Scientist: The target is COX assembly mitochondrial protein from Mesangiospermae: MCAEIIEEFQKCHLDHPIAKFFGECTELKIKLDRCFRQEKAVKRKANFEQSKKLKERLLAMRKETAETES

The starting antibody Fv, numbered sequentially along each chain, is: VH: QVQLQESGPGLVKPSETLSVTCTVSGGSDDFFSQYYGWIRQPPGKGLEWIGSIYMAVITDYNPSLKSRVTISVDTSKNQFSLKLSSVTAADTAVYYCARLTVKYDDDDKKDVALAYGHWGQGTLVTVSS VL: DIQMTQSPSTLSASVGDSVTITCRASQSVDNALAWYQQKPGKAPKLLIYKASILQSGVPSRFSGSGSGTEFTLTISSLQPDDFATYYCQQNYDFPLTFGQGTKLEIK

This is the structural model for those sequences.
Amino acid sequence: MCAEIIEEFQKCHLDHPIAKFFGECTELKIKLDRCFRQEKAVKRKANFEQSKKLKERLLAMRKETAETES
Amino acid sequence: QVQLQESGPGLVKPSETLSVTCTVSGGSDDFFSQYYGWIRQPPGKGLEWIGSIYMAVITDYNPSLKSRVTISVDTSKNQFSLKLSSVTAADTAVYYCARLTVKYDDDDKKDVALAYGHWGQGTLVTVSS
Amino acid sequence: DIQMTQSPSTLSASVGDSVTITCRASQSVDNALAWYQQKPGKAPKLLIYKASILQSGVPSRFSGSGSGTEFTLTISSLQPDDFATYYCQQNYDFPLTFGQGTKLEIK
Repeated sequence: MCAEIIEEFQKCHLDHPIAKFFGECTELKIKLDRCFRQEKAVKRKANFEQSKKLKERLLAMRKETAETES
Repeated sequence: QVQLQESGPGLVKPSETLSVTCTVSGGSDDFFSQYYGWIRQPPGKGLEWIGSIYMAVITDYNPSLKSRVTISVDTSKNQFSLKLSSVTAADTAVYYCARLTVKYDDDDKKDVALAYGHWGQGTLVTVSS
Repeated sequence: DIQMTQSPSTLSASVGDSVTITCRASQSVDNALAWYQQKPGKAPKLLIYKASILQSGVPSRFSGSGSGTEFTLTISSLQPDDFATYYCQQNYDFPLTFGQGTKLEIK
């Protein structure tokens, strides 16, 4: 998802010492930070939906077990 | 109010791999957008920078250790880890994790690295048979 | 590699004295210089960054100056809490390097 931005940022780091790296690579850092935040939001949504589906399956299994045993 | 805490085995046999994990808590949701580092201090001696990881993707290592050191991150657990292979008694030290403060400088219109403003308490790792 | 050399290695002083610790870089680090205080069994504590800027919560009796290759940490009116080891550190270029430390002892 962020692979091309990561590669560009890494190349920028190699071309500059630490003091200049932060200054010369600031635009790439901002772009990468935005990409990471977008990726994290997608993961949170996917994990929430998966957890919601798991809870629904567990509730359905408990209901089926109770109805069968009574 | 960011807090860092080191964890790992306190005793490692010679020739094996030393492993320490830093857990970061109390901060915002921007864990992997930060500049973290490892620093060690042999008993009674000075501080030695081991390496760092920035934005989860930039690693830099001390050339004296580069062939033996790896820093990695687990963003799902807010953790970053140090592995140092082929250890000897010379690697006995207190191992610190720390976060380098980076601040936007309005005068220069760019980020500037400042200093290690947040440190863990350190963990002693002893290399002994 | 940028070598950082502190002097003196050990400094004896009394409460109320003013002391100066010097840090010399083997090449210019501009103002990318920090000072740390460390007490036995504790992690280093940041005192000063960017050569002269006092970290939040650090007493004003601590001050830093210098640029390029020569830097000083001055502690005026020493308090009992100030007897510790002090380190300088450059963050201008990799590898990041520390001075060897200056132990400030009570006379």

Colleague: Every structure and binding outcome here is a computational prediction, not a measurement.

Scientist: The first step pairs VH Asp29Asn with VH Val102Ile. Asp29 forms a salt bridge with target Arg44, and Val102 rests against target Phe22. What happens?

Colleague: Predicted affinity is about the same, so the starting design remains the baseline. Asn29 hydrogen-bonds to target Lys40, perhaps offsetting the lost bridge, while Ile102 still meets Phe22.

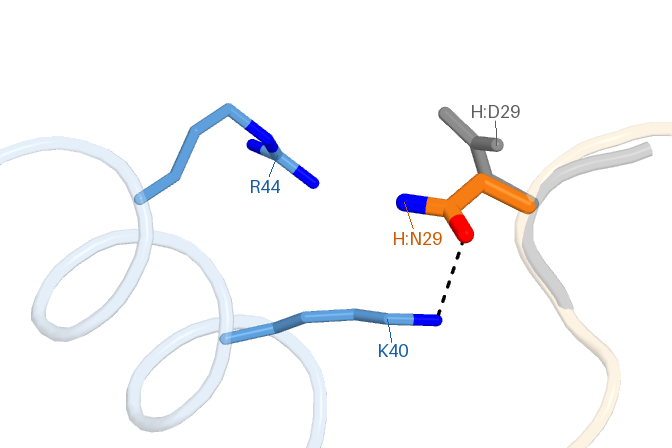
VH Asp29Asn, with the old side chain gray, the new one orange, and target Lys40 and Arg44 blue. Throughout, dashed lines are the polar contacts of just the one model drawn; the text follows the consensus of the predictions, so the two can differ.

Scientist: What about VL Tyr92His with VL Asp93Glu? Tyr92 contacts target Ala19, and Asp93 grazes target Ile18.

Colleague: Predicted affinity hardly moves, and neither is kept. Both new residues only brush Ile18, suggesting that the Ala19 contact contributes little.

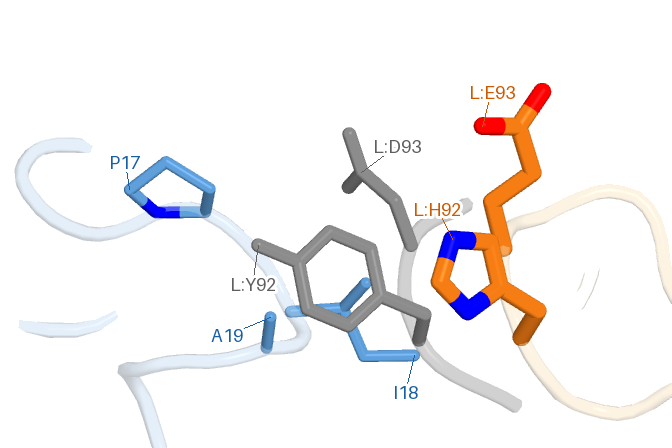
VL Tyr92His and Asp93Glu with target Pro17, Ile18 and Ala19.

Scientist: Next, VH Ile58Gly accompanies VH Val102Ile. Ile58 lies against target Phe9, Gln10 and His13, and Val102 against Phe22.

Colleague: Predicted affinity decreases, so the baseline stands. No reliable bound arrangement emerges. Since Val102Ile appeared tolerated earlier, losing the Ile58 side chain is the likelier cause.

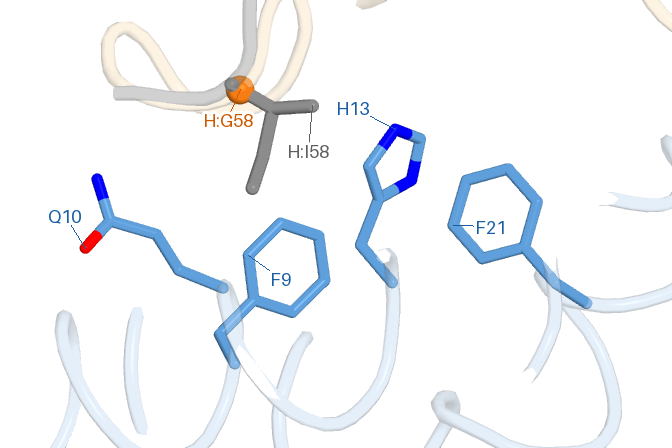
VH Ile58Gly with target Phe9, Gln10, His13 and Phe21.

Scientist: And VH Asp29Pro with VH Asp111Gln? Asp29 pairs with target Arg44, while Asp111 touches target Phe22 and forms a salt bridge with Lys29.

Colleague: The pair decreases predicted affinity and is dropped. Its placement on the target is uncertain. Removing two charge pairs or constraining a loop with proline could be responsible.

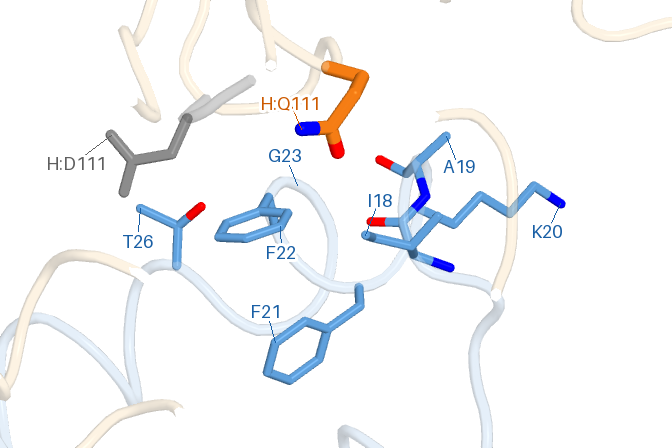
VH Asp111Gln, laid onto the earlier design's pose, with target residues including Phe21, Phe22 and Thr26.

Scientist: Now take VH Met55Asn with VH Lys109Pro. Met55 sits among target Phe9, Lys29, Leu32 and Asp33, while Lys109 has no consistent contact.

Colleague: Predicted affinity increases, and both enter the baseline. Asn55 stays against Phe9 and Leu32 while hydrogen-bonding to Lys29 and Asp33, so an amide may suit this partly charged site. Nearby, VH Ser33 trades its hydrogen bond to target Asp33 for a backbone one with Lys29. VH Asp30 gains a salt bridge to target Arg37, and VH Val112 replaces Asp111 against target Phe22. Pro109 finds no regular partner but could shape CDR-H3, so neither mutation gets sole credit.

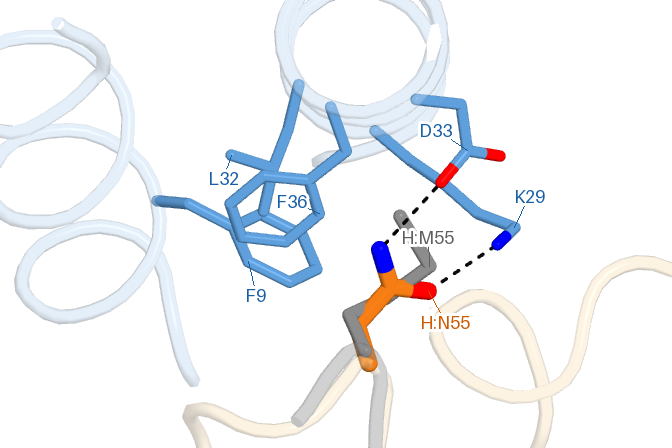
VH Met55Asn with target Phe9, Lys29, Leu32, Asp33 and Phe36.

Scientist: How does VL Asp93Leu fare? In this baseline, Asp93 touches and hydrogen-bonds to target His16.

Colleague: It decreases predicted affinity, so aspartate stays. Leucine only skims target Ile18 and cannot make that hydrogen bond. With glutamate tolerated earlier, this position seems to prefer a polar or acidic residue.

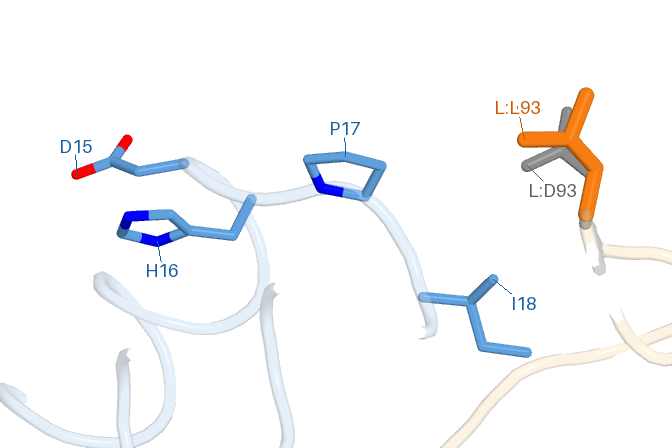
VL Asp93Leu with target Asp15, His16, Pro17 and Ile18.

Scientist: VH Tyr35Phe and VH Tyr104Arg come together. Both tyrosines contact target Phe22.

Colleague: Predicted affinity decreases, and the tyrosines remain. Phe35 meets target Ile18 and Phe22, Arg104 hydrogen-bonds to target Thr26 and the Phe22 backbone, and VL Asp93 reaches target Pro17. These contacts don't explain the decrease, and either mutation could cause it.

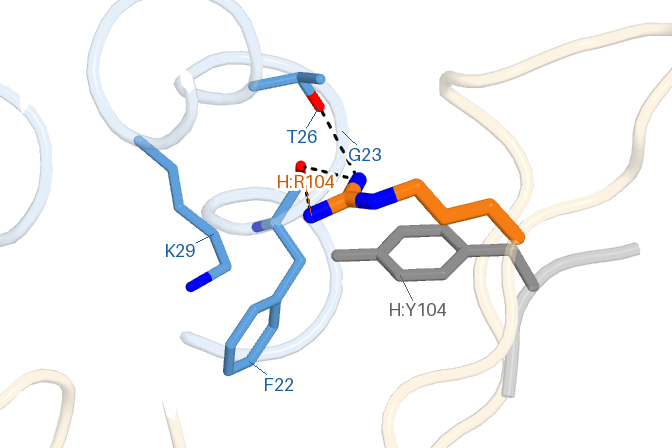
VH Tyr104Arg with target Phe22, Gly23, Thr26 and Lys29.

Scientist: What does VH Val57Phe do? Valine nestles against target Ile6 and Phe9, with a backbone hydrogen bond to Gln10.

Colleague: There is a decrease in predicted affinity, so it is set aside. The ring reaches target Ile6, Gln10 and Leu32, but the Phe9 contact and hydrogen bond disappear. Although VL Asp93 picks up target Pro17, VH Asp30 and Phe32 lose target Arg37. The extra bulk may shift the antibody.

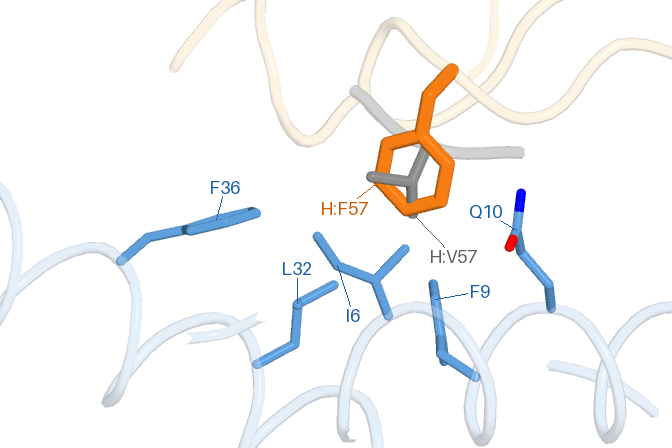
VH Val57Phe with target Ile6, Phe9, Gln10, Leu32 and Phe36.

Scientist: Next are VL Gln55His and VL Leu96Trp. Gln55 has no stable target contact, and Leu96 just reaches target Ile18.

Colleague: Together they increase predicted affinity, giving a new baseline. Trp96 settles against target Phe22, and VH Tyr104 gains contact with target Thr26. His55 remains unengaged, so the larger ring covering a hydrophobic patch is a plausible explanation, though its effect isn't isolated.

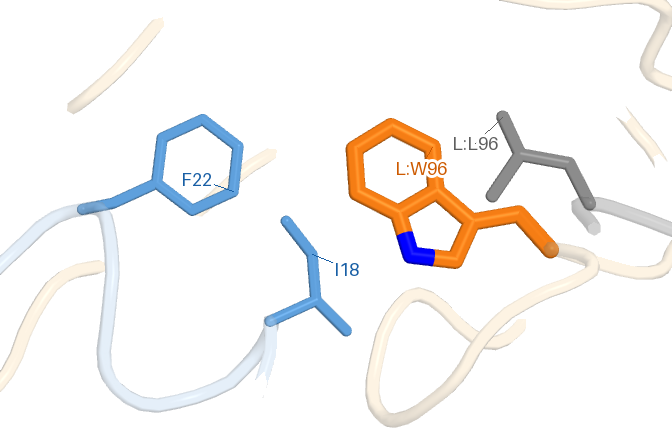
VL Leu96Trp with target Ile18 and Phe22.

Scientist: And VH Tyr54Leu with VH Val112Asn? Both original residues touch target Phe22, and Tyr54 also meets Phe21.

Colleague: Predicted affinity decreases sharply, and neither carries forward. Leu54 contacts target Phe9, Phe21 and Phe22, while Asn112 touches Phe22 and hydrogen-bonds to its backbone. VH Tyr35 trades target Lys29 for Ile18, and VH Val57 and Ile58 lose Phe9 and Phe21, respectively. The pair may disturb the fit around the target's aromatic rings.

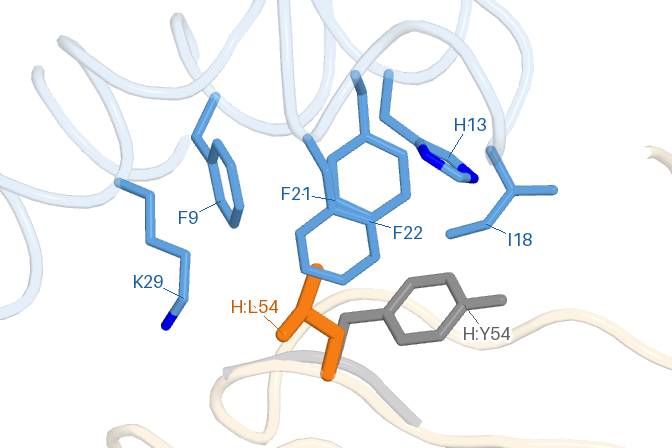
VH Tyr54Leu with target residues including Phe9, Phe21 and Phe22.

Scientist: What about VH Asp60Gly? Asp60 hydrogen-bonds to target His13.

Colleague: The decrease in predicted affinity is large, so Asp60 stays. Glycine makes no lasting contact, and VH Tyr104 loses target Thr26. The hydrogen bond probably matters, though glycine may also loosen the backbone.

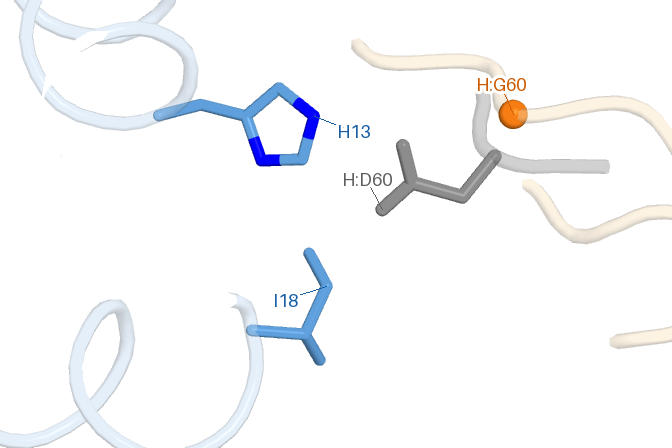
VH Asp60Gly with target His13 and Ile18.

Scientist: Then comes VL Tyr92Leu, where tyrosine leans on target Ala19.

Colleague: Predicted affinity is essentially unchanged, and the baseline holds. Leucine also meets Ala19, suggesting that a ring is unnecessary here.

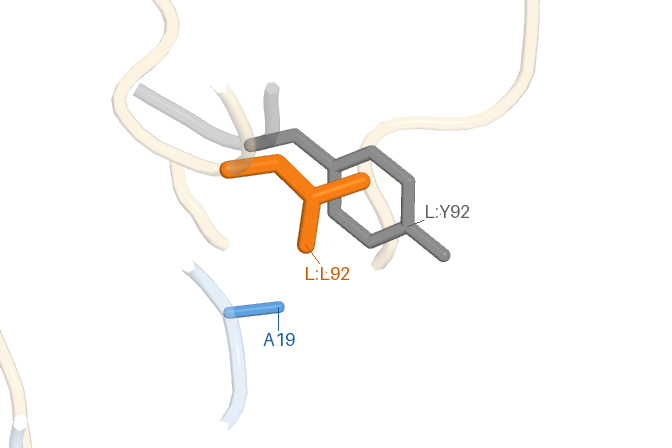
VL Tyr92Leu with target Ala19.

Scientist: How about VH Tyr54His with VH Asn55Phe? Tyr54 contacts target Phe21 and Phe22. Asn55 touches target Phe9 and Leu32 and hydrogen-bonds to Lys29 and Asp33.

Colleague: They greatly decrease predicted affinity and are discarded. The complex is too uncertain to assign contacts. Phenylalanine cannot supply the amide's hydrogen bonds, and histidine offers less hydrophobic surface than tyrosine, so either could contribute.

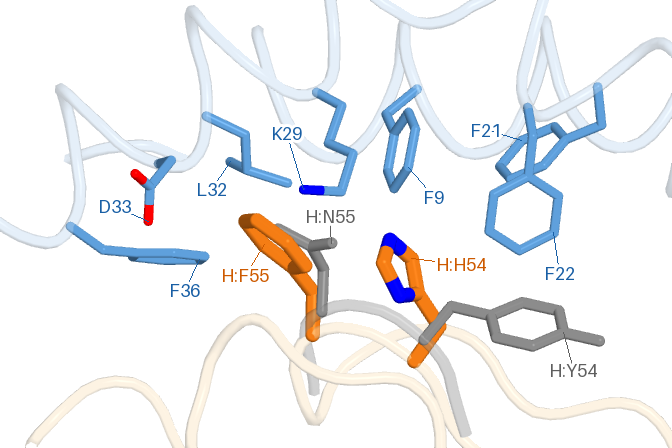
VH Asn55Phe and Tyr54His with target residues including Phe9, Phe22, Lys29 and Asp33.

Scientist: The next step is VH Asp30Asn. Asp30 now forms salt bridges with target Arg37 and Lys40.

Colleague: Predicted affinity decreases, leaving the baseline in place. Asn30 has no dependable contact, although VH Asp29 pairs with Lys40. Because asparagine is similar in size but neutral, charge is the likely factor.

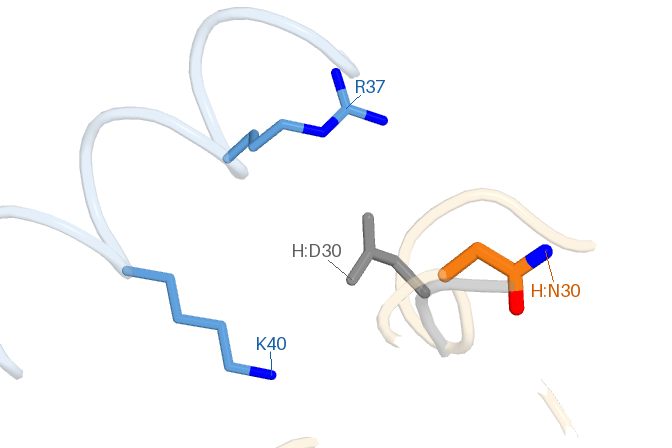
VH Asp30Asn with target Arg37 and Lys40.

Scientist: And VH Lys110Arg? Lysine lies along target Gly23 and Glu24, forming a salt bridge with the latter.

Colleague: Predicted affinity stays about level, so lysine is retained. Arginine reproduces those contacts, suggesting that either positive side chain serves.

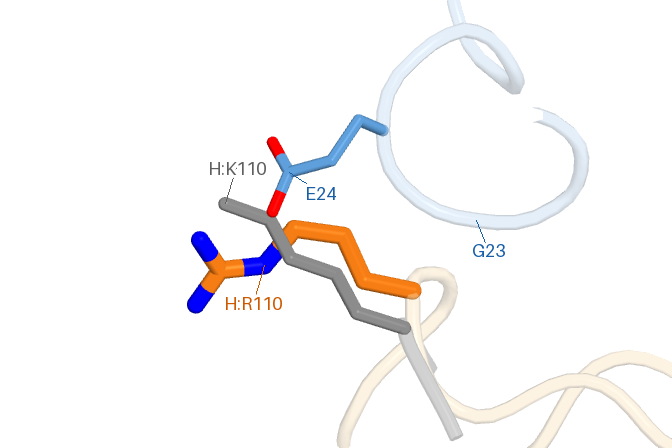
VH Lys110Arg with target Gly23 and Glu24.

Scientist: What happens with VH Asp30Ser, at the aspartate that pairs with target Arg37 and Lys40?

Colleague: Predicted affinity decreases steeply, and aspartate stays. Serine holds neither partner, again pointing to charge. The compensating VH Asp29 bridge doesn't appear, which may explain why serine fares worse than asparagine.

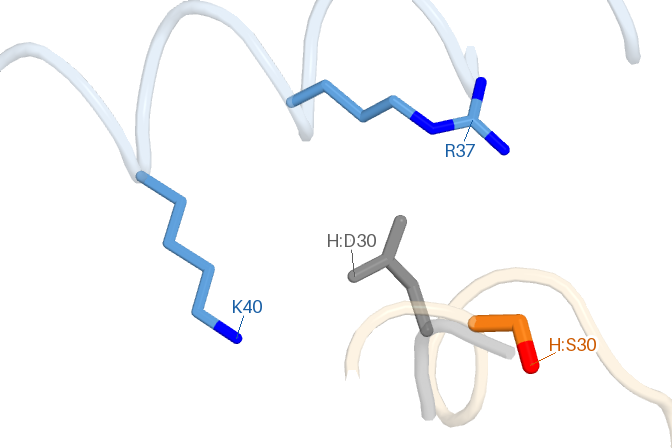
VH Asp30Ser with target Arg37 and Lys40.

Scientist: And VL Phe94Leu? Phenylalanine sits against target Ile18.

Colleague: Predicted affinity increases, and the mutation joins the baseline. Leucine also sits against Ile18. Its smaller side chain may fit more comfortably, but the contacts alone don't explain the gain.

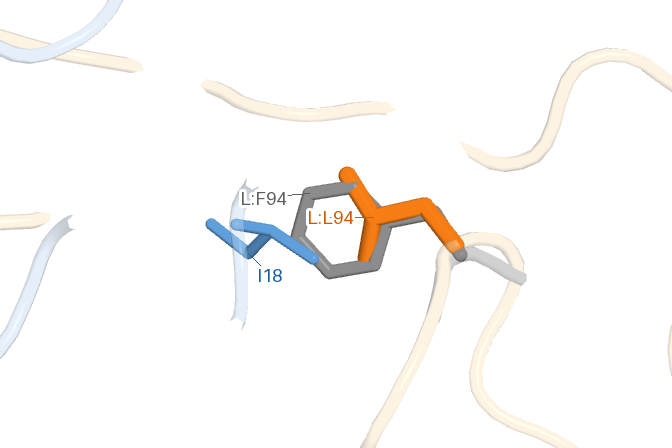
VL Phe94Leu with target Ile18.

Scientist: Which design comes out best overall?

Colleague: The one carrying VH Met55Asn and Lys109Pro with VL Gln55His, Phe94Leu and Leu96Trp. Its predicted affinity is far higher than at the start, and its interface is confidently modelled: VH: QVQLQESGPGLVKPSETLSVTCTVSGGSDDFFSQYYGWIRQPPGKGLEWIGSIYNAVITDYNPSLKSRVTISVDTSKNQFSLKLSSVTAADTAVYYCARLTVKYDDDDPKDVALAYGHWGQGTLVTVSS VL: DIQMTQSPSTLSASVGDSVTITCRASQSVDNALAWYQQKPGKAPKLLIYKASILHSGVPSRFSGSGSGTEFTLTISSLQPDDFATYYCQQNYDLPWTFGQGTKLEIK

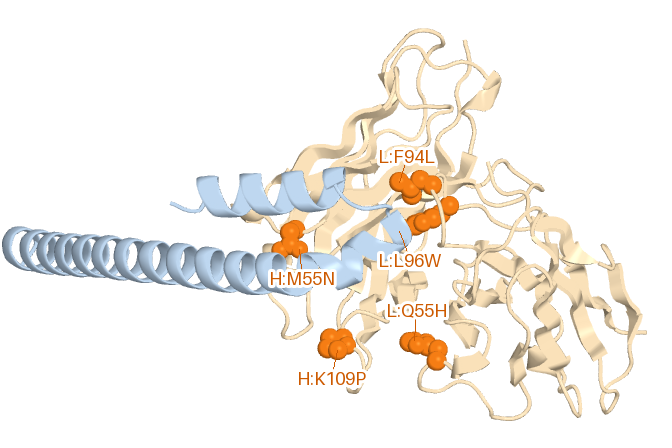
The whole final complex, with the target pale blue, the binder pale orange and side chains that differ from the start as orange spheres.

Scientist: So what does this target want from a binder?

Colleague: The predictions favor hydrophobic coverage of target Phe22, supplied by VH Tyr35, Tyr54, Leu100, Val112 and Leu114 and VL Trp96. They favor aliphatic side chains nearby: VL Leu94 against target Ile18, and VH Val57 and Ile58 against target Phe9.

Around that core, they favor matched polar groups: an amide at VH 55 for target Lys29 and Asp33, aspartate at VH 60 for target His13, and negative charge at VH 30 for target Lys40. Either lysine or arginine at VH 110 suits target Glu24, and VL 92 tolerates variation.

They argue against neutralizing VH Asp30, putting glycine at VH 58 or 60, or placing a bulky ring at VH 57 or leucine at VL 93. Replacing VH Tyr54 also looks risky, though that evidence, like that for VH 55 and 58 and VL 96, comes only from paired mutations.